# A nanobody against an Acetobacter Arm DNA-binding domain

The target was an Arm DNA-binding domain-containing protein from Acetobacter.

Target sequence: MLTDTGVKTAKARDKAYRLADSEGLFIHVMPTGKKFWRMRYRSSGKEQTLTFGPSPSVSLREAQWYAR

Starting nanobody, numbered sequentially rather than by an antibody scheme: QVQLQESGGGLVQPGGSLRLSCAASGSVESIDAMGWYRQPPGKQREWVATINRLDITVYADSVKGRFAISRDNAKNTVYLQMNDLKPEDTAVYYCNAYLLYGESWGQGTQVTVSS

Backbone model:
Amino acid sequence: MLTDTGVKTAKARDKAYRLADSEGLFIHVMPTGKKFWRMRYRSSGKEQTLTFGPSPSVSLREAQWYAR
Amino acid sequence: QVQLQESGGGLVQPGGSLRLSCAASGSVESIDAMGWYRQPPGKQREWVATINRLDITVYADSVKGRFAISRDNAKNTVYLQMNDLKPEDTAVYYCNAYLLYGESWGQGTQVTVSS
């Protein structure tokens, strides 16, 4: 489970990385420092990624709501 | 790569409506989601709305209930219907496309809300 503070303080790294929450939701932290709420889901037998929008404009609570 | 072209900006009175269009071309199959940002005069670019592959729409609080984002998948075009426009909606509106490891931007279209 992520927290608002954990998302806010996540720092960019040399490569994009993900911090998982629940229900397949994660924050995608880009090397530029931009952060996007995304979710893993299955379609046609493949795992795919769905984007909801940027953090912090989209809040953790909102992202969790969309991931349900 | 992906190229984006906005259209539909203009001058409108408070309370009015405007519809922006954003046509995507190039490697459109790589697009994860599309959306709109805006840059008000003298301010930083701010996010407005996103529509993703499952047509889930997400909005900034300042535009909820007034703006509607939609997609025409056959035309690779995203629309932003802006209703009940207010002077604070004045900005250059930028279309963007989220790619898995990057993003693409249009050049922007000016929206001015003034009496």

All structures and binding outcomes here are computed predictions, and none was tested experimentally.

## CDR2 and CDR1 along the target's strands

The first candidate, T50S in CDR2, scored below the starting design, which remained the baseline. The binder's Thr50 had rested against target Phe52, whereas serine only grazed Phe52 and Gly53. Serine keeps the hydroxyl but lacks the methyl group, so that small nonpolar contact probably mattered.

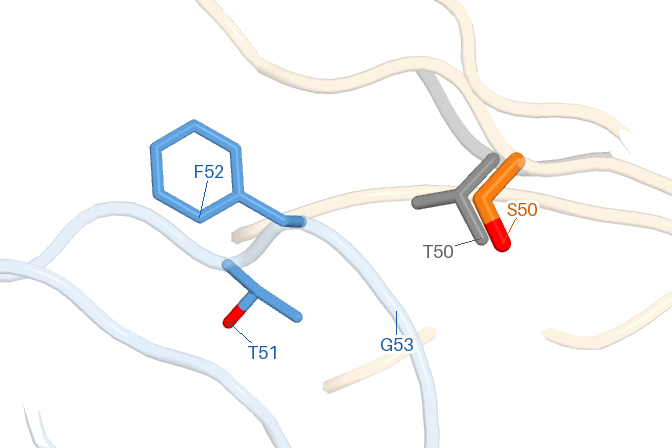
T50S beside target Thr51, Phe52 and Gly53, with the old side chain in gray, the new one in orange and the target's residues in blue. Here and below, any dashes link polar atoms that lie close in one sampled model; a bond that most other predictions lack is treated as absent in the text.

With A33L in CDR1, predicted binding was sharply reduced. Ala33 had sat against target Thr51, and with leucine in its place the complex could not be modelled reliably. The likely reason was too little room for a larger side chain.

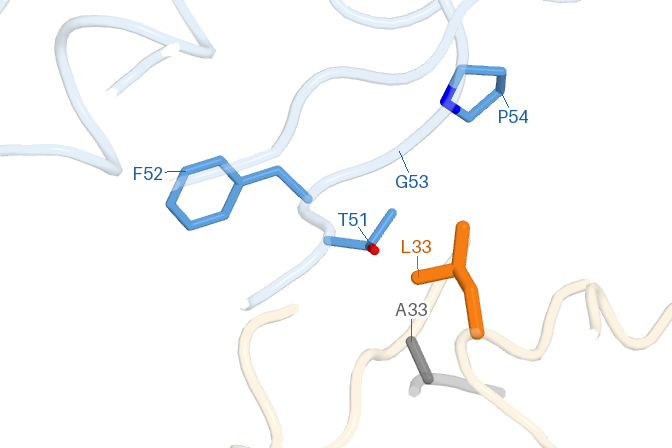
A33L with target Thr51, Phe52, Gly53 and Pro54.

Next door, D32W left predicted affinity about where it was and was not kept. Asp32 had formed a salt bridge with target Arg38 and a hydrogen bond to Thr51. Tryptophan instead lay against Arg38 and Thr49, apparently an even trade of polar bonds for surface contact.

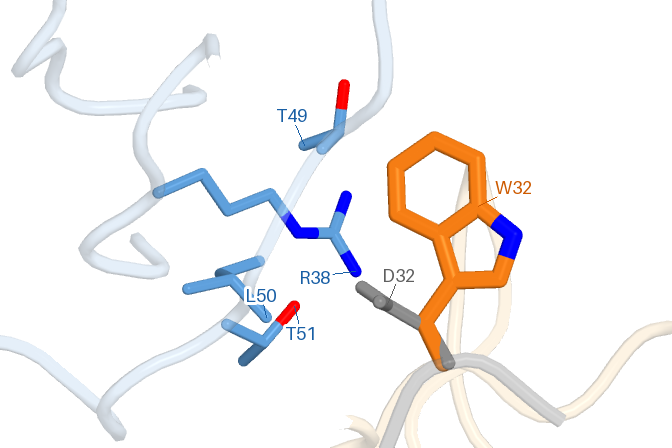
D32W with target Arg38, Thr49, Leu50 and Thr51.

R53G in CDR2 also scored level with the baseline. The arginine had only skimmed target Tyr41, Thr49 and Leu50, and glycine stayed faintly in touch with Leu50. In this setting there seemed to be little to lose.

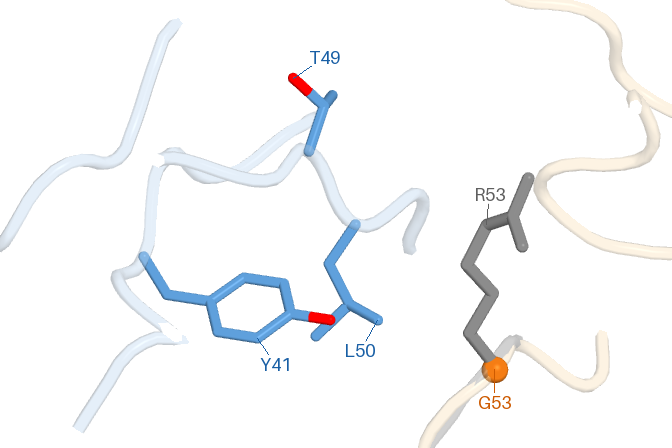
R53G with target Tyr41, Thr49 and Leu50.

## CDR3 near target His28 and Arg38

Computed binding was essentially unchanged by Y101L. Tyr101 in CDR3 had leaned on target Ala16 and His28, while leucine merely brushed Ala16 and Met30. The ring's contacts therefore appeared to contribute little.

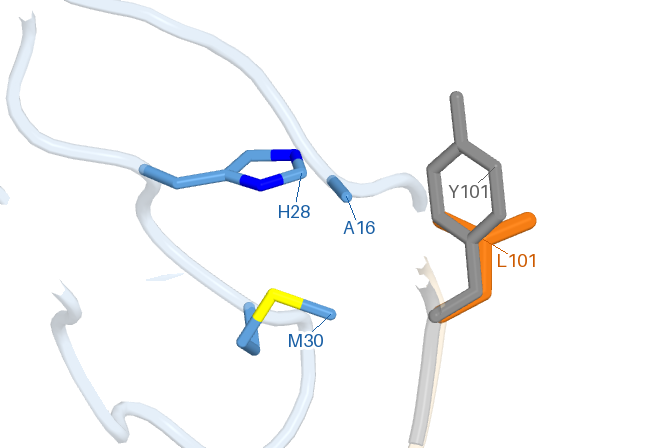
Y101L with target Ala16, His28 and Met30.

L100E raised predicted affinity and became the new baseline. Glutamate kept the backbone hydrogen bond from this position to target Arg38 but gave up leucine's contact with Thr49, and the binder's Asp32 lost its bond to Thr51. These contacts did not explain the gain. A negative charge may have suited the neighborhood of target Arg18 and Arg38, although no new salt bridge appeared.

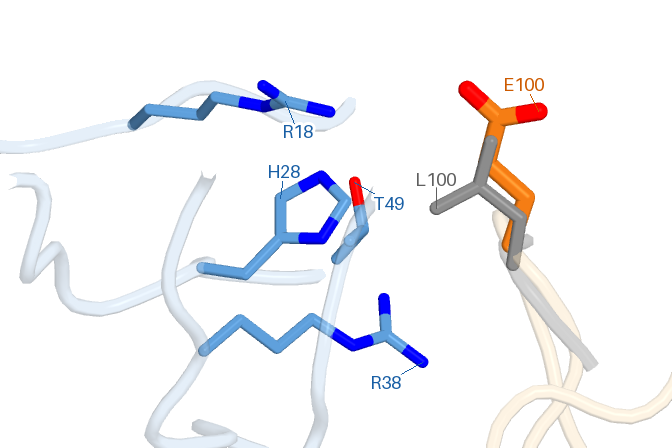
L100E with target Arg18, His28, Arg38 and Thr49.

## Around target Thr49 to Phe52

T50H scored far below the new baseline. Where the binder's threonine had fitted against target Phe52, histidine yielded no trustworthy model of the complex. Taken with the serine result, this suggested a snug site that a smaller residue underfilled and a ring overcrowded.

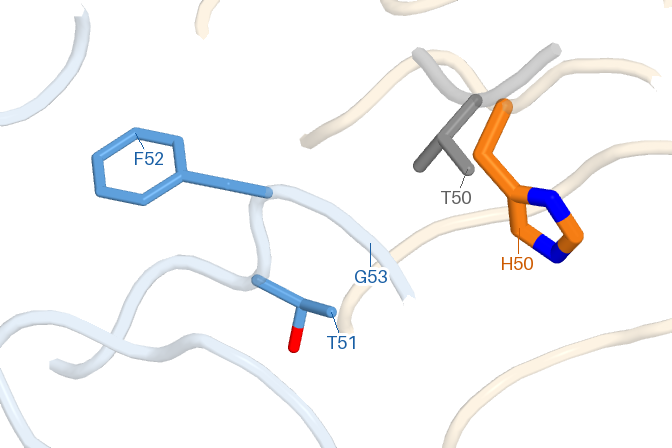
T50H with target Thr51, Phe52 and Gly53.

D32W returned, now alongside Glu100, and computed binding went up greatly, so the change was carried forward. Tryptophan again exchanged the salt bridge with target Arg38 for contact with Arg38 and Thr49. This time the binder's Arg53 also gained a hydrogen bond to the backbone of target Thr49, and its Glu103 settled against target Phe36.

Only L100E distinguished this candidate from the earlier D32W. Asp32 may have become cheaper to replace once its bond to Thr51 was gone and Glu100 offered another negative charge near Arg38.

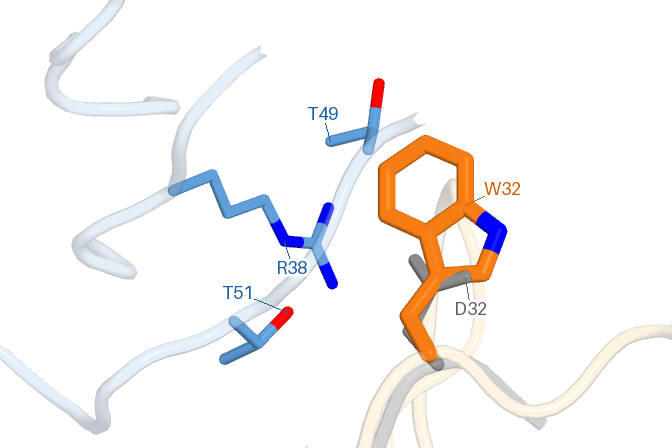
D32W with target Arg38, Thr49 and Thr51.

Predicted affinity fell steeply with N52A in CDR2. Asn52 had lain against target Leu50 and hydrogen-bonded to the backbone of Thr51, but alanine hardly reached either. The binder's Ile56 shifted from target Tyr66 to Leu50, and Glu103 came off target Phe36. The asparagine amide probably helped hold the loop in register with the target strand, which a methyl group cannot do.

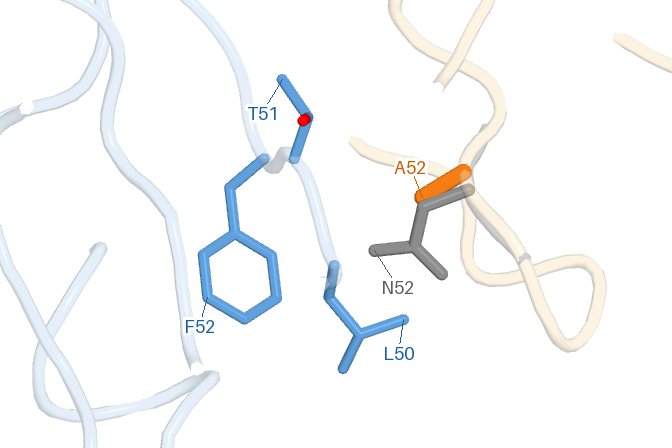
N52A with target Leu50, Thr51 and Phe52.

## CDR3 and the target's sheet

Y101F made no real difference to predicted binding. Phenylalanine preserved the contacts with target Ala16 and His28, though the binder's Glu103 slipped off target Phe36. The tyrosine hydroxyl seemed dispensable.

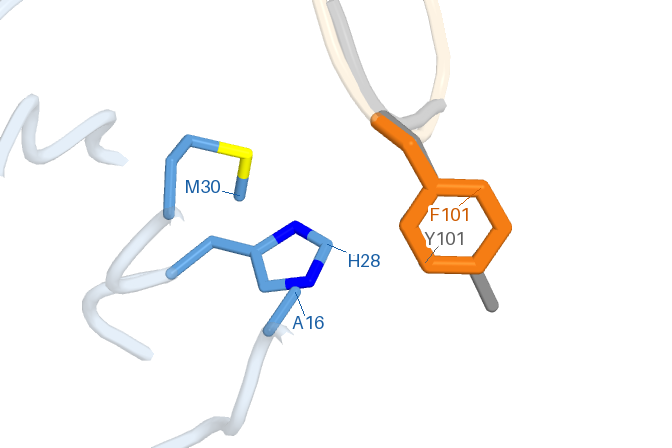
Y101F with target Ala16, His28 and Met30.

For L99D, computed binding went down by a wide margin. Leu99 had made a backbone hydrogen bond to target Arg38, whereas aspartate lost it and only grazed Met30.

The rest of the interface shifted too. Binder Trp32 left target Thr49 and met His28, to which binder Tyr98 gained a hydrogen bond. Binder Thr50 slid from target Phe52 to Gly53, and Ile56 lost target Tyr66. Since leucine had bonded through its main chain, its side chain may have served to support the shape of CDR3.

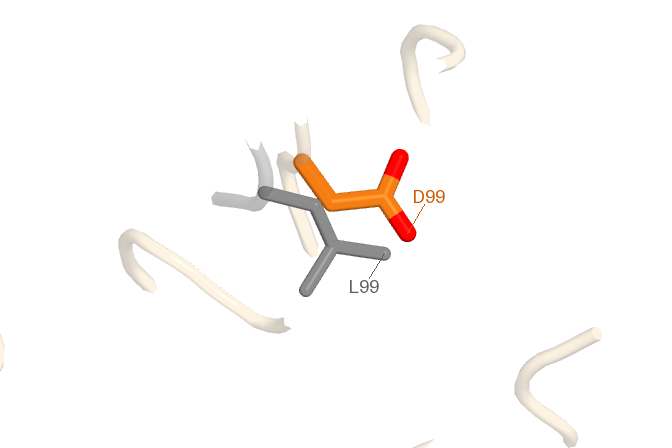
L99D, with no target residue close enough to be drawn.

## CDR2 and CDR1 at target Tyr41, Leu50 and Thr51

The candidate carrying L54Y in CDR2 scored well below the baseline. Tyrosine kept leucine's contacts with target Tyr41 and Leu50 and even added a hydrogen bond to Tyr41. However, the binder's Arg53 lost its bond to the target's Thr49 backbone, and Glu103 parted from target Phe36. Accommodating the longer ring probably cost more than the new bond returned.

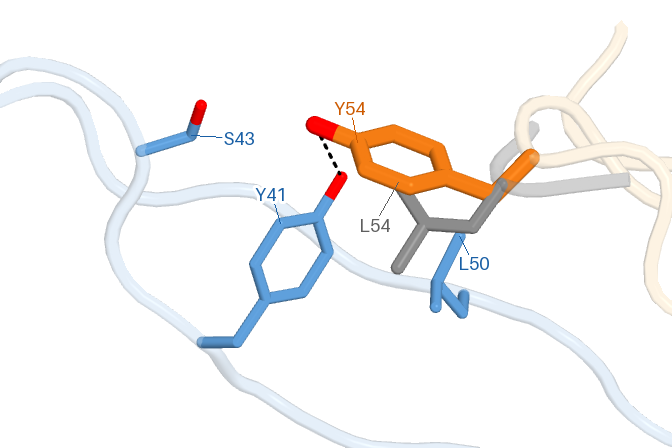
L54Y with target Tyr41, Ser43 and Leu50.

Predicted binding was improved by A33G, which joined the baseline. Glycine gave up alanine's contact with target Thr51 and made no lasting contact itself. Its neighbor Trp32, though, now reached target Leu50 and formed a main-chain hydrogen bond with the Thr51 backbone. Removing the methyl group plausibly let CDR1 lie closer to the strand, consistent with the poor result for leucine here.

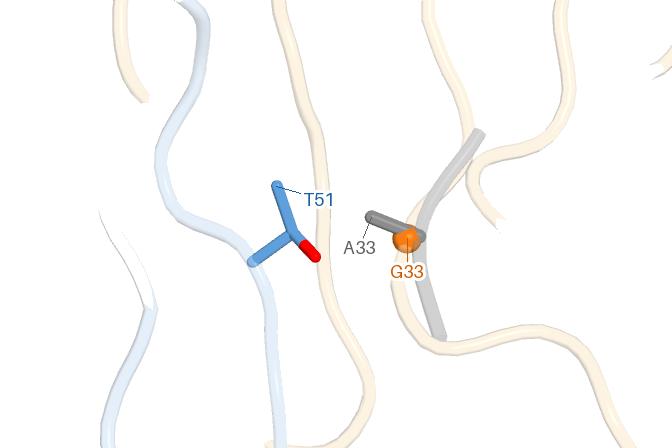
A33G with target Thr51.

## The CDR3 loop from Leu99 to Tyr101

Repeated on the Gly33 baseline, L99D again caused a large fall in predicted affinity. Aspartate made no persistent target contact, and the backbone hydrogen bonds from both positions 99 and 100 to target Arg38 disappeared. So did the bonds from binder Thr50 and Arg53 to the backbone of target Phe52 and Thr49, respectively. A charge that suited position 100 thus seemed disruptive one residue away.

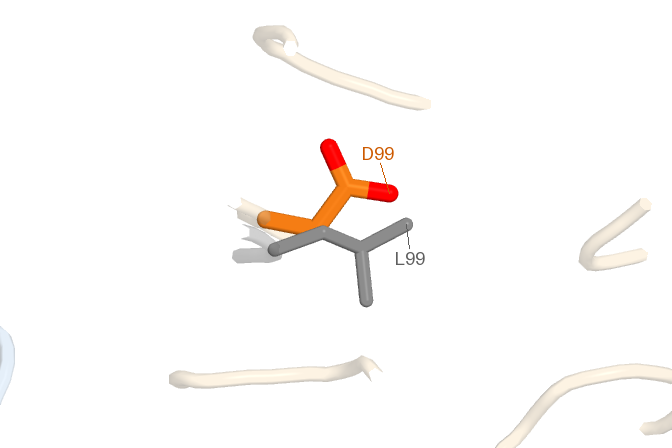
L99D, with no target residue near enough to appear.

Y101H scored about the same as the baseline and was not adopted. Histidine let go of target Ala16 and His28 and touched Met30 only lightly. Like leucine and phenylalanine, it pointed to a tolerant position.

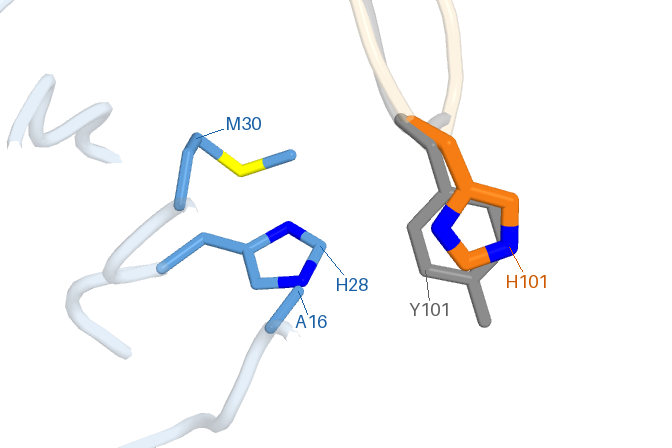
Y101H with target Ala16, His28 and Met30.

Computed binding went down with E100Y. The backbone hydrogen bond to target Arg38 survived, but the binder's Tyr101 lost contact with target Ala16. That contact had looked expendable in other candidates, so the missing charge was the likelier cause. Glutamate had now scored above both leucine and tyrosine.

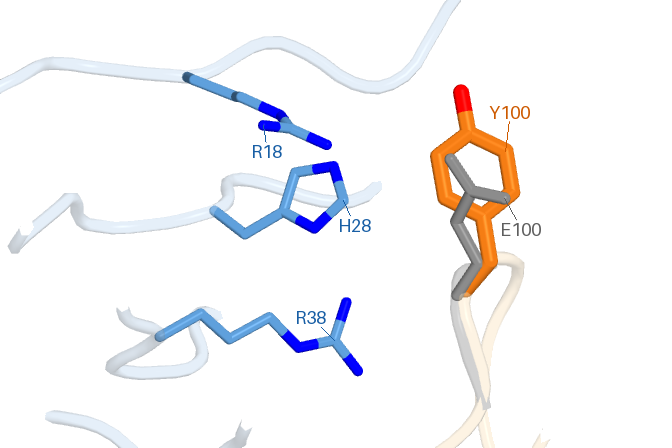
E100Y with target Arg18, His28 and Arg38.

## CDR2 and CDR1, from the target's helix to its strands

V58F in the binder's CDR2 greatly reduced predicted binding. Valine had nestled against target Phe52 and Tyr66, and phenylalanine additionally reached the target's own Val58 and Glu62. Meanwhile binder Ile56 lost target Phe52, and Arg53 lost its bond to the target's Thr49 backbone. Binder Asp61 moved away from the like charge of target Glu62, but any relief was not enough. The ring probably wedged CDR2 out of position.

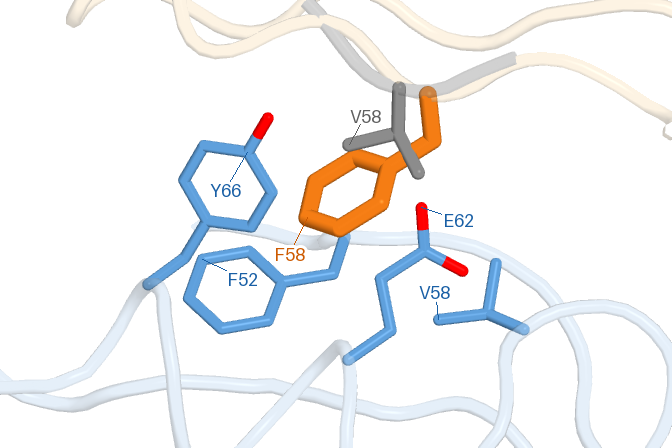
V58F in the binder with target Phe52, Val58, Glu62 and Tyr66.

With R53Y, predicted affinity fell. By now Arg53 was hydrogen-bonding to target Gln48 and the Thr49 backbone while lying against Leu50, and tyrosine maintained none of this. Binder Trp32 gained a backbone hydrogen bond to target Thr51 but lost contact with Leu50. Arginine had been expendable when it only skimmed the surface, so its value apparently depended on these later contacts.

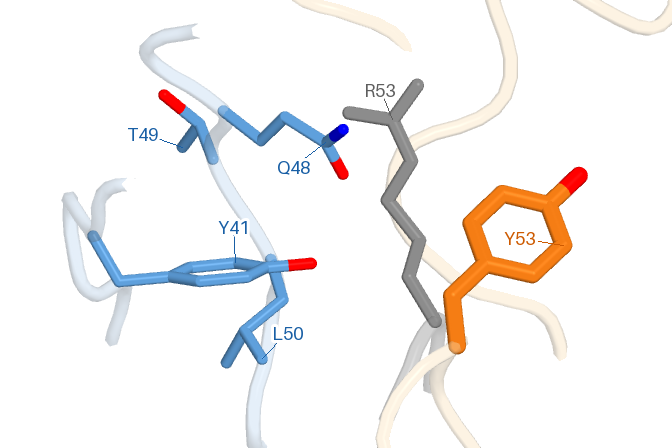
R53Y with target Tyr41, Gln48, Thr49 and Leu50.

W32G scored far below the baseline. Glycine retained the main-chain hydrogen bond with target Thr51 but lost tryptophan's contacts with Arg38, Thr49 and Leu50, and binder Arg53 again lost its bond to the target's Thr49 backbone. The broad indole ring appeared both to cover the strands and to help position CDR2.

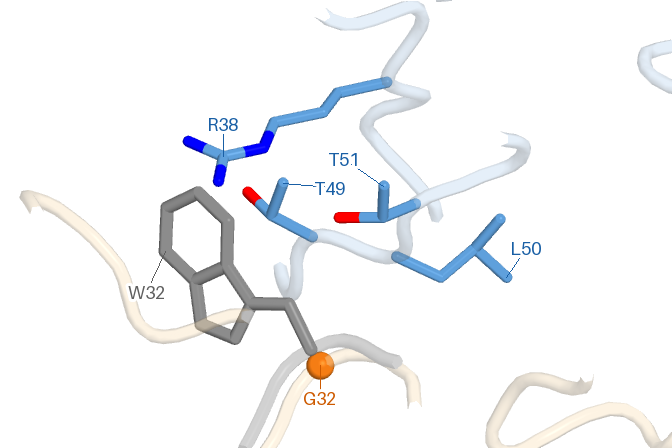
W32G with target Arg38, Thr49, Leu50 and Thr51.

## What this target wants from a binder

The best design combined L100E, D32W and A33G. It scored far above the starting nanobody, and its interface was predicted with confidence.

Final sequence: QVQLQESGGGLVQPGGSLRLSCAASGSVESIWGMGWYRQPPGKQREWVATINRLDITVYADSVKGRFAISRDNAKNTVYLQMNDLKPEDTAVYYCNAYLEYGESWGQGTQVTVSS

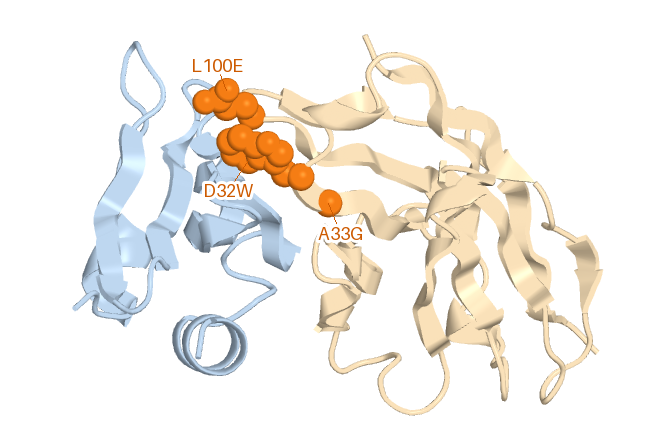
The whole final complex, with the target in pale blue, the binder in pale orange and the side chains that differ from the start as orange spheres.

The predictions favored a binder lying close along the target strand from Thr49 to Phe52 and hydrogen-bonding to its backbone. In CDR1, that meant a large aromatic residue at position 32 and glycine at 33, with the tryptophan paying off only once Glu100 was present. In CDR2, it meant a small branched threonine at 50, an asparagine amide at 52 and, in the improved interface, a long hydrogen-bond donor such as arginine at 53. Aliphatic Leu54 and Val58 suited the nonpolar surfaces around target Tyr41, Leu50, Phe52 and Tyr66 better than aromatic rings did.

In CDR3, the models preferred leucine at 99 and an acidic residue at 100, both with their backbones bonded to target Arg38, while position 101 accepted every replacement tried. Binder Trp47, Ile56 and Tyr98 also lined the interface, as did salt bridges from binder Lys64 to target Glu62 and from binder Glu103 to target Lys34, but these positions were never varied.

The predictions argued against extra bulk at binder positions 33, 50, 54 and 58, against trimming 50, 52 or the tryptophan at 32, and against aspartate at 99 or tyrosine at 53 or 100. A new local contact was no gain in computed binding when it came with the loss of neighboring bonds to the target's backbone.